Researcher: The target is Stage V sporulation protein K, or possibly one domain of it: MVFSGNPGTGKTTVARIMSRIYRSLDILSKGHLVEVDRSGLVAGYVGQTALKTQEAVQKALGGVLFIDEAYALTTRGPQDYGQEAVETLLKAMEDHRDDLIVIVAGYIELMEEFVESNPGLESRFNRFIHFPDYTVEEMMGIFRMRCDKAGYTLAPEAGDELKRILAEKSKDSIGFGNARGVRNLFEKALSRQANRLAAMGQLTREQLMEIRAEDLEDASAEPEKDTDI

The starting design is a 77-residue minibinder: MSDEEEEVDEALDEFYRFMSQLVKKFKESGDKTPEEEREFKKDLIEMMIIFYVMNGFDDENLEKIIKVLKKLFRELR

Backbone model:
């Protein structure tokens, strides 16, 4: 099965729900999730990739093997051990089809290319589930849920500022990362709020646990920075 | 019951009726091997997952979804 969608759209969460459903209905014996990417399947030495892929499969037996950015397995380098991982995986899916579910995930265009690159992949990965970007309202809900869990409140005008920021960030959903972007925005807002409070005198509990619009404005203006050097 | 819960229940009931027709057609298409039946059960779960994603359901609806799938599995035999 193929899960297509941008980062932070809930693909892994749904895979975990799916594994629980399979267990509840006796399709899988354990119903756990093993999440891997290329680094979890492909080795840097000749002949070791099949062993590494087999280890990941063994951990996932009775459950779901979730392979994120699966198109990374079909890179065409001088030492393309990714093809060895794909061949090992396809054999394991056939050998263990009674007690193993494999989900491959990534961007829709790249996942289509990945599946079409090999008849074995095409025959085994013929069902796509698309995960659309979250709407601004859904991202607002995610932010508010994080506030509630952490015991924070939004100042009256912070909600309007949050909506404006999320509307702008949603124009580049891949860069922002949907729910991951909302989490990052929340964490940055908390950091800026703490800096703002450090310059103040005596504070009430409510002031300590309030996010103001200015905390969001500053957080939105600073992109995630890599080291300049 | 809230309007949102009523909308969820109505959507799930319509989807159940659709799924139940697929179960009926599957049974009517001839004798099935245990392997064919297990693959069809997987197909029913995958369709329910698509429905779950499209409707933005949360963990609170998971028990309702499992009940519907168990009902469909009993209709298979």
């Amino acid at each position: 099965m193929v899960f297509s969608g941008n980062p932070g759209t809930g693909k892994t969460t749904v895979a975990r729900i799916m594994s629980r459903i399979y267990r509840s209905l006796d399709i899988l014996s354990k119903g756990h999730l093993v999440e891997v990417d290329r680094s979890g399947l492909v080795a840097g030495y000749v002949g070791q990739t099949a062993l590494k892929t087999q280890e990941a499969v063994q951990k996932a037996l009775g459950g779901v093997l979730f392979i994120d950015e699966a198109y990374a397995l079909t890179t065409r380098g001088p030492q393309d051990y990714g093809q060895e991982a794909v061949e090992t995986l396809l054999k394991a899916m056939e050998d263990h089809r009674d007690d193993l579910i494999v989900i491959v995930a990534g961007y829709i265009e790249l996942m289509e290319e990945f599946v079409e690159s090999n008849p074995g992949l095409e025959s085994r990965f013929n069902r796509f589930i698309h995960f659309p970007d979250y709407t601004v309202e859904e991202m607002m809900g995610i932010f508010r849920m994080r506030c509630d869990k952490a015991g924070y409140t939004l100042a009256p005008e912070a909600g309007d500022e949050l909506k404006r920021i999320l509307a702008e960030k949603s124009k580049d959903s891949i860069g922002f990362g949907n729910a991951r972007g909302v989490r990052n925005l929340f964490e940055k807002a908390l950091s800026r709020q703490a800096n703002r409070l450090a310059a103040m005198g005596q504070l009430t509990r409510e002031q300590l646990m309030e996010i103001r619009a200015e905390d969001l404005e500053d957080a939105s203006a600073e992109p995630e920075k890599d080291t300049d050097i | 019951m809230s309007d949102e819960e009523e909308e969820v229940d109505e959507a799930l009931d319509e989807f159940y009726r659709f799924m139940s027709q697929l179960v009926k057609k599957f049974k009517e298409s001839g004798d099935k091997t245990p392997e064919e039946e297990r693959e069809f059960k997987k197909d029913l779960i995958e369709m329910m997952i698509i429905f779950y994603v499209m409707n933005g359901f949360d963990d609170e609806n998971l028990e309702k979804i499992i009940k519907v799938l168990k009902k469909l599995f009993r209709e298979l035999r």

How does it sit on the target?

Modeller: All the structures and outcomes here are computed, and none comes from a binding experiment. The binder's second and third helices cover a largely hydrophobic patch. From the second, I45 rests on the target's I21, Y22 and L25, I49 on M18 and I129, I50 on I129, Y52 on I17, and V53 on V14 and F131. From the third, L62 and I66 meet the target's I21, while L69, K70 and F73 gather around its L25.

Toward the edge, the binder's K41 and K42 lie against target I27. Binder R38 forms a salt bridge with target D98, and binder E46 forms one with target R127.

Researcher: This design is the incumbent until something beats it. What happens with D43N+L69Q?

Modeller: The binder's D43 only grazes target R127, and its L69 lies against target L25. The pair scores far below the incumbent, with no reliable binding pose. Putting a polar amide where two leucines meet is a plausible cause, but the loss of charge at 43 could also contribute.

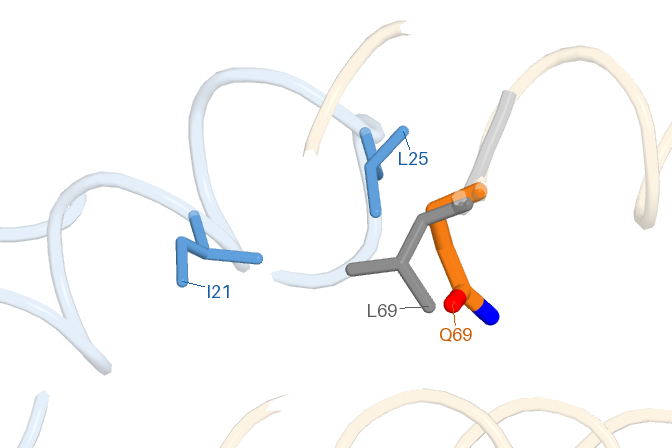
Binder substitution L69Q near target I21 and L25, with the old side chain gray, the new one orange and the target's residues blue. Dashes in these pictures mark polar contacts in a single prediction; only those that persist from model to model count as bonds in the text.

Researcher: What about E35K?

Modeller: E35, on the binder's second helix, has no lasting contact with the target. Predicted binding is essentially unchanged, so the incumbent stays. The new lysine sits near the target's R97, another positive charge, but flexible side chains at the rim can probably keep apart at little cost.

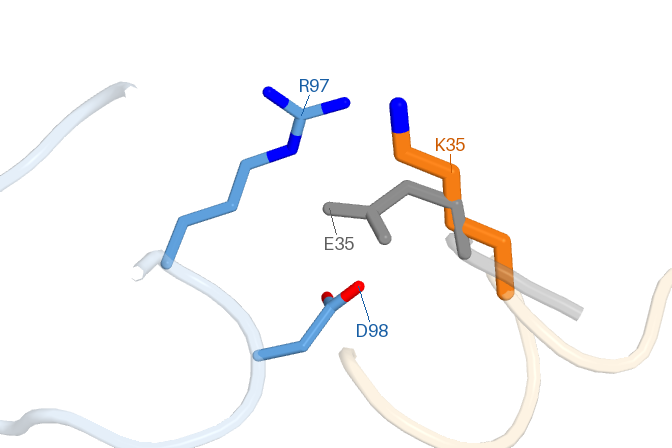
Binder substitution E35K beside target R97 and D98.

Researcher: And the same charge reversal further along, E46K?

Modeller: The binder's E46 touches target M1 and pairs with target R127. This substitution is predicted to diminish binding sharply, and the binder has no dependable placement. Lysine probably turns an attraction to R127 into a repulsion, at a spot more enclosed than position 35.

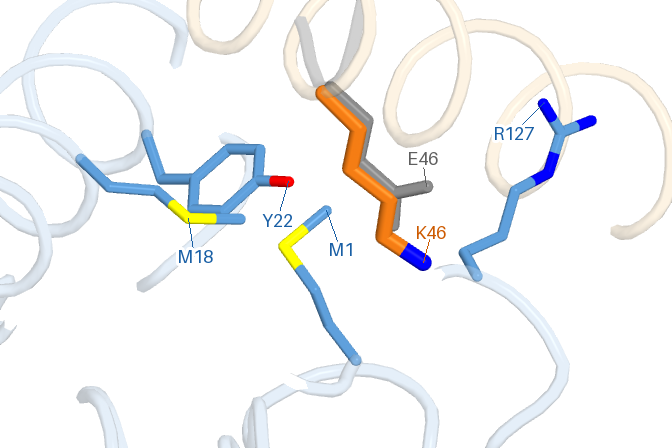
Binder substitution E46K among target M1, M18, Y22 and R127.

Researcher: How does V53I compare?

Modeller: The binder's V53 sits against target V14 and F131. The variant scores level with the incumbent and is not kept. Isoleucine holds the same partners, while binder I49 loses touch with target I129. The site seems to have room for an extra carbon without rewarding it.

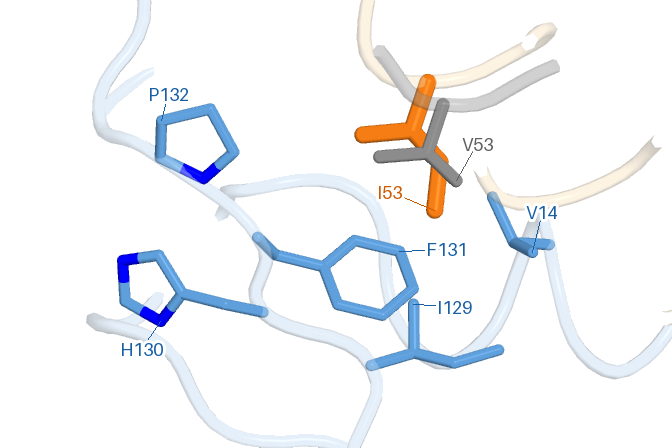
Binder substitution V53I with target V14, I129, H130, F131 and P132.

Researcher: The next round is N61H+L62V, both on the third helix.

Modeller: The binder's N61 makes no steady contact, and its L62 leans on target I21. The pair outperforms the starting design in silico and becomes the incumbent. V62 now meets target I17 instead, H61 still has no regular partner, and binder R38 gains contact with target I27. The shorter side chain may let the helices settle more comfortably, though neither substitution can be credited alone.

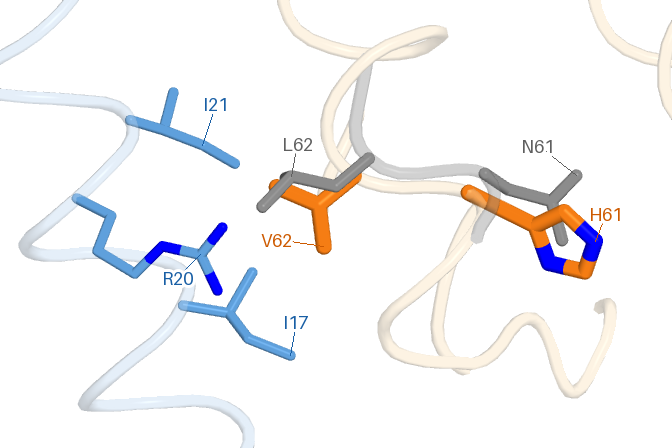
Binder substitutions N61H+L62V near target I17, R20 and I21.

Researcher: What does D43L+V53E do to that design?

Modeller: In the incumbent, binder D43 forms a salt bridge with target R127, and binder V53 contacts target V14, I129 and F131. Predicted binding is much weaker, and no convincing pose emerges. Leucine cannot make the salt bridge, and glutamate brings a charge into a nonpolar pocket, where shedding its water is costly. Either could explain the drop.

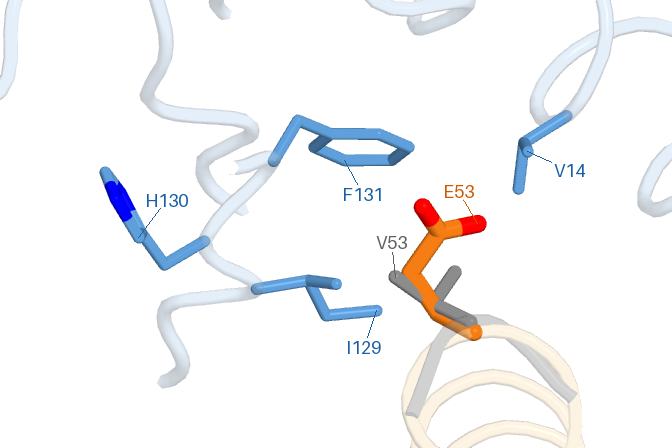
Binder substitution V53E facing target V14, I129, H130 and F131.

Researcher: And L69F on its own?

Modeller: The binder's L69 still rests on target L25. The modelled interaction gets much weaker. Phenylalanine reaches L25 too, but contacts shift elsewhere: binder K41 loses target I27, V53 loses I129, and I66 loses I21, while binder Y52 picks up target V14 and F73 picks up I27. I infer that this position needs leucine's shape as well as its hydrophobicity, and that the ring disturbs how both helices sit.

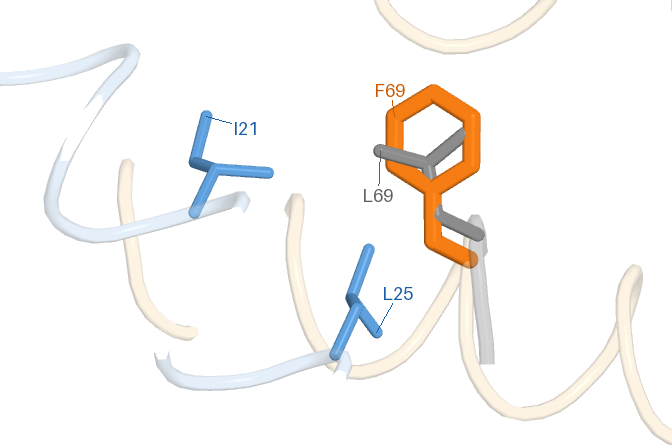
Binder substitution L69F next to target I21 and L25.

Researcher: What comes of E39G+D59K?

Modeller: The binder's E39 has no stable target contact, and its D59 just brushes target T13 and I17. The pair badly underperforms the incumbent in silico, leaving the pose uncertain. Such sparse contacts do not explain that. Glycine may loosen the second helix, and lysine near the start of the third may oppose the helix dipole.

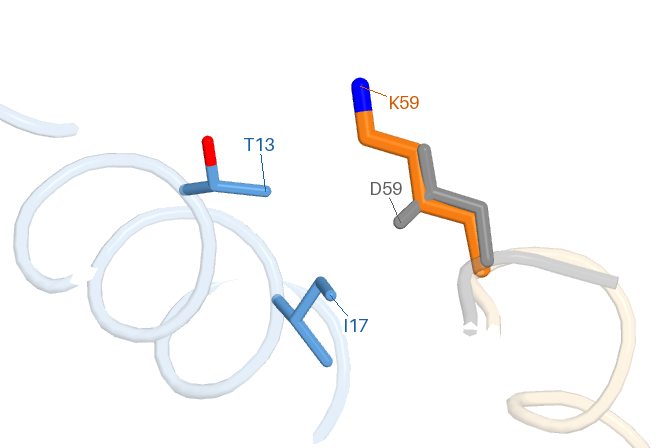
Binder substitution D59K near target T13 and I17.

Researcher: How about I45Y+F73V?

Modeller: Binder I45 nestles among target I21, Y22 and L25, and binder F73 covers L25. Together the substitutions are predicted to diminish binding greatly, and no trustworthy complex forms. Tyrosine may crowd the middle of the patch, while valine may be too short to reach L25. This round cannot separate the two effects.

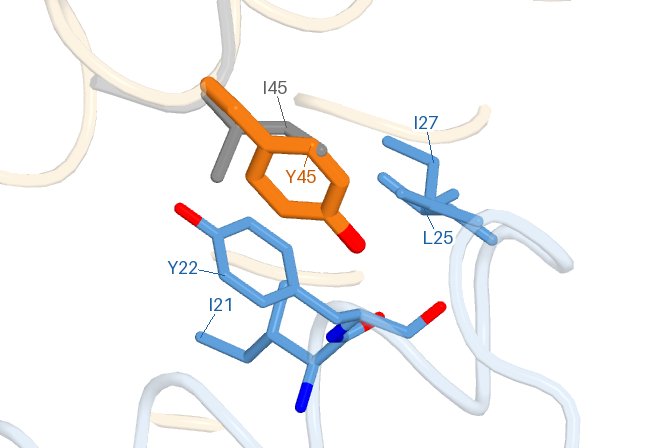
Binder substitution I45Y with target I21, Y22, L25 and I27.

Researcher: What happens with R38K+V62K?

Modeller: Binder R38 lies against target I27 and D98 and hydrogen-bonds to the backbone of both. Binder V62 touches target I17. This variant scores far below the incumbent, without a well-defined pose. Lysine keeps the charge at 38 but lacks arginine's broad, flat array of hydrogen-bond donors, and at 62 it puts a charge beside a hydrophobic residue. Both are plausible liabilities.

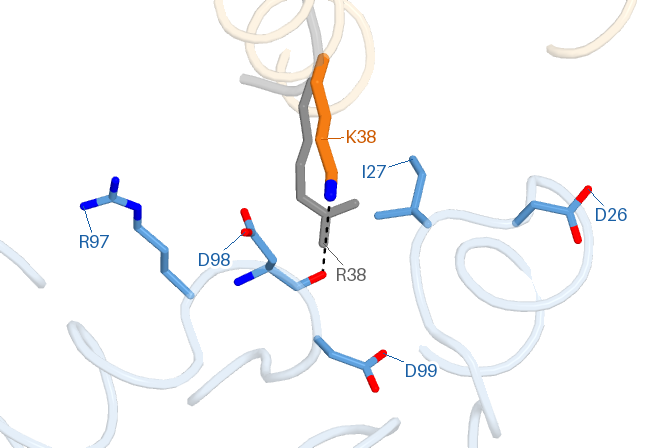
Binder substitution R38K beside target D26, I27, R97, D98 and D99.

Researcher: And I49M?

Modeller: I49, on the binder's second helix, contacts target M18 and I129. With methionine, predicted binding is stronger, and this becomes the incumbent. M49 keeps M18 and trades I129 for target I21, while binder I50 gains contact with target R127. A slim, unbranched side chain can probably follow this surface better than isoleucine, which branches close to the backbone.

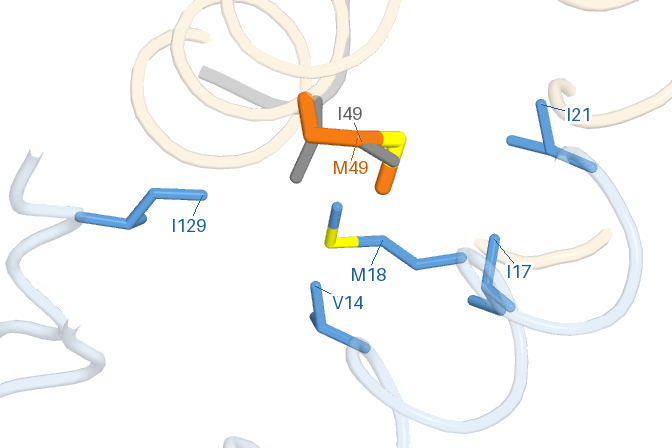
Binder substitution I49M among target V14, I17, M18, I21 and I129.

Researcher: From there, what does D43K+M49W give?

Modeller: Binder D43 pairs with target R127, and binder M49 lies on target M18 and I21. The modelled interaction gets far weaker, and the binder finds no reliable position. Lysine would face a like charge, and tryptophan may be too bulky and rigid for the space methionine fills. Neither is tested alone, so the blame stays uncertain.

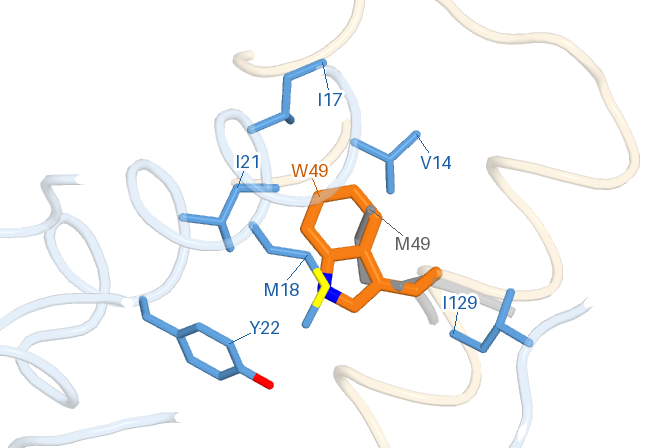
Binder substitution M49W with target V14, I17, M18, I21, Y22 and I129.

Researcher: What about E46T+D59E?

Modeller: Binder E46 contacts target M1 and R127, forming a salt bridge with the arginine, and binder D59 skims target T13 and I17. The pair is predicted to boost binding and takes over as the incumbent. T46 touches target M1, R127 and I129, whereas E59 only grazes target R20.

Target R127 also finds other partners: binder E39 makes a salt bridge and a backbone hydrogen bond with it, and binder K42 moves onto it from target I27. Binder I50 loses R127, and binder V53 loses target V14. So position 46 need not be acidic, perhaps because E39 can supply the charge, although the gain belongs to the two substitutions together.

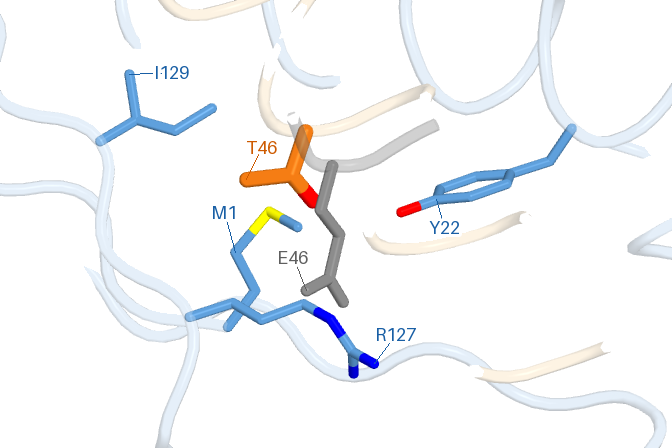
Binder substitution E46T among target M1, Y22, R127 and I129.

Researcher: And T46A?

Modeller: Binder T46 fits against target M1, R127 and I129. Alanine underperforms it in silico, so threonine stays. A46 hardly reaches any of those residues. That suggests the position needs enough bulk to fill the gap, provided it brings no positive charge toward R127.

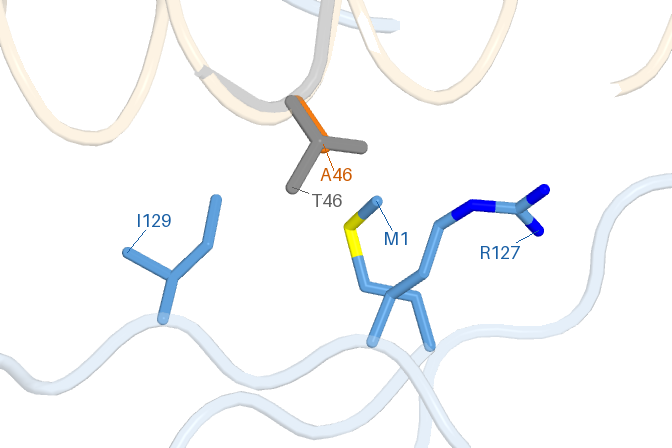
Binder substitution T46A facing target M1, R127 and I129.

Researcher: How does E59D+L69F fare?

Modeller: Binder E59 is in marginal contact with target R20, and binder L69 sits on target L25. Predicted binding is much weaker than the incumbent's. D59 forms a salt bridge with target R20, binder E35 forms one with target R97, and F69 still meets L25. However, binder K41 loses target I27 and binder K70 loses L25. L69F is the likelier cause, since it also does poorly alone, and the new salt bridges do not make up for the loss.

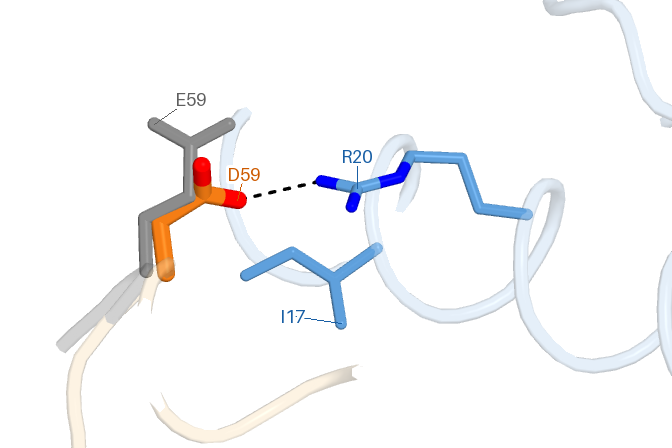
Binder substitution E59D near target I17 and R20.

Researcher: Which design comes out best overall?

Modeller: The one carrying E46T+I49M+D59E+N61H+L62V. It scores far above the starting design, and its interface is predicted with confidence.

Its sequence is: MSDEEEEVDEALDEFYRFMSQLVKKFKESGDKTPEEEREFKKDLITMMMIFYVMNGFDEEHVEKIIKVLKKLFRELR

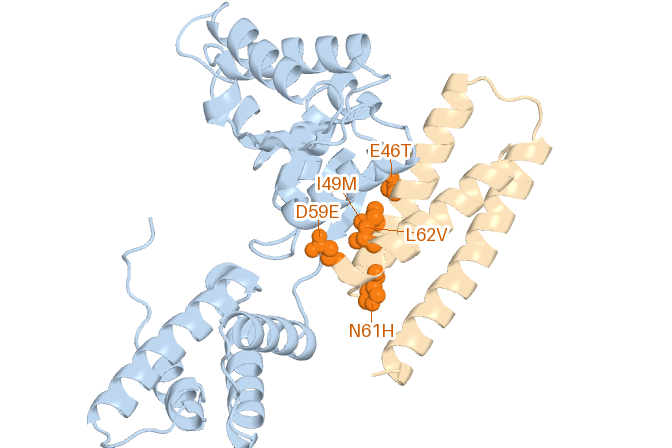
The whole final complex, with the target pale blue, the binder pale orange and the side chains that differ from the start as orange spheres.

Researcher: What does this target want from a binder?

Modeller: The predictions favor a closely fitted hydrophobic face. In the best design, binder I45 covers target I21, Y22 and L25, and flexible M49 lies on target I17 and M18. Binder I50, Y52, V62 and I66 extend that face, while L69, K70 and F73 surround target L25. Leucine is preferred at 69, and either valine or isoleucine suits 53, beside target F131.

Around that face, the predictions favor a compact threonine at binder position 46, with acidic E39 and D43 pairing with target R127. Binder R38 hydrogen-bonds to the backbone of target I27 and D98, and binder E63 pairs with target R20. These charged residues are never varied alone, so their individual worth is less certain.

The clearest things to avoid in the binder are lysine or alanine at 46 and phenylalanine at 69. Paired substitutions also argue, less firmly, against large aromatics at 45 or 49, polar or charged side chains at 53, 62 or 69, and removing the acid at 43.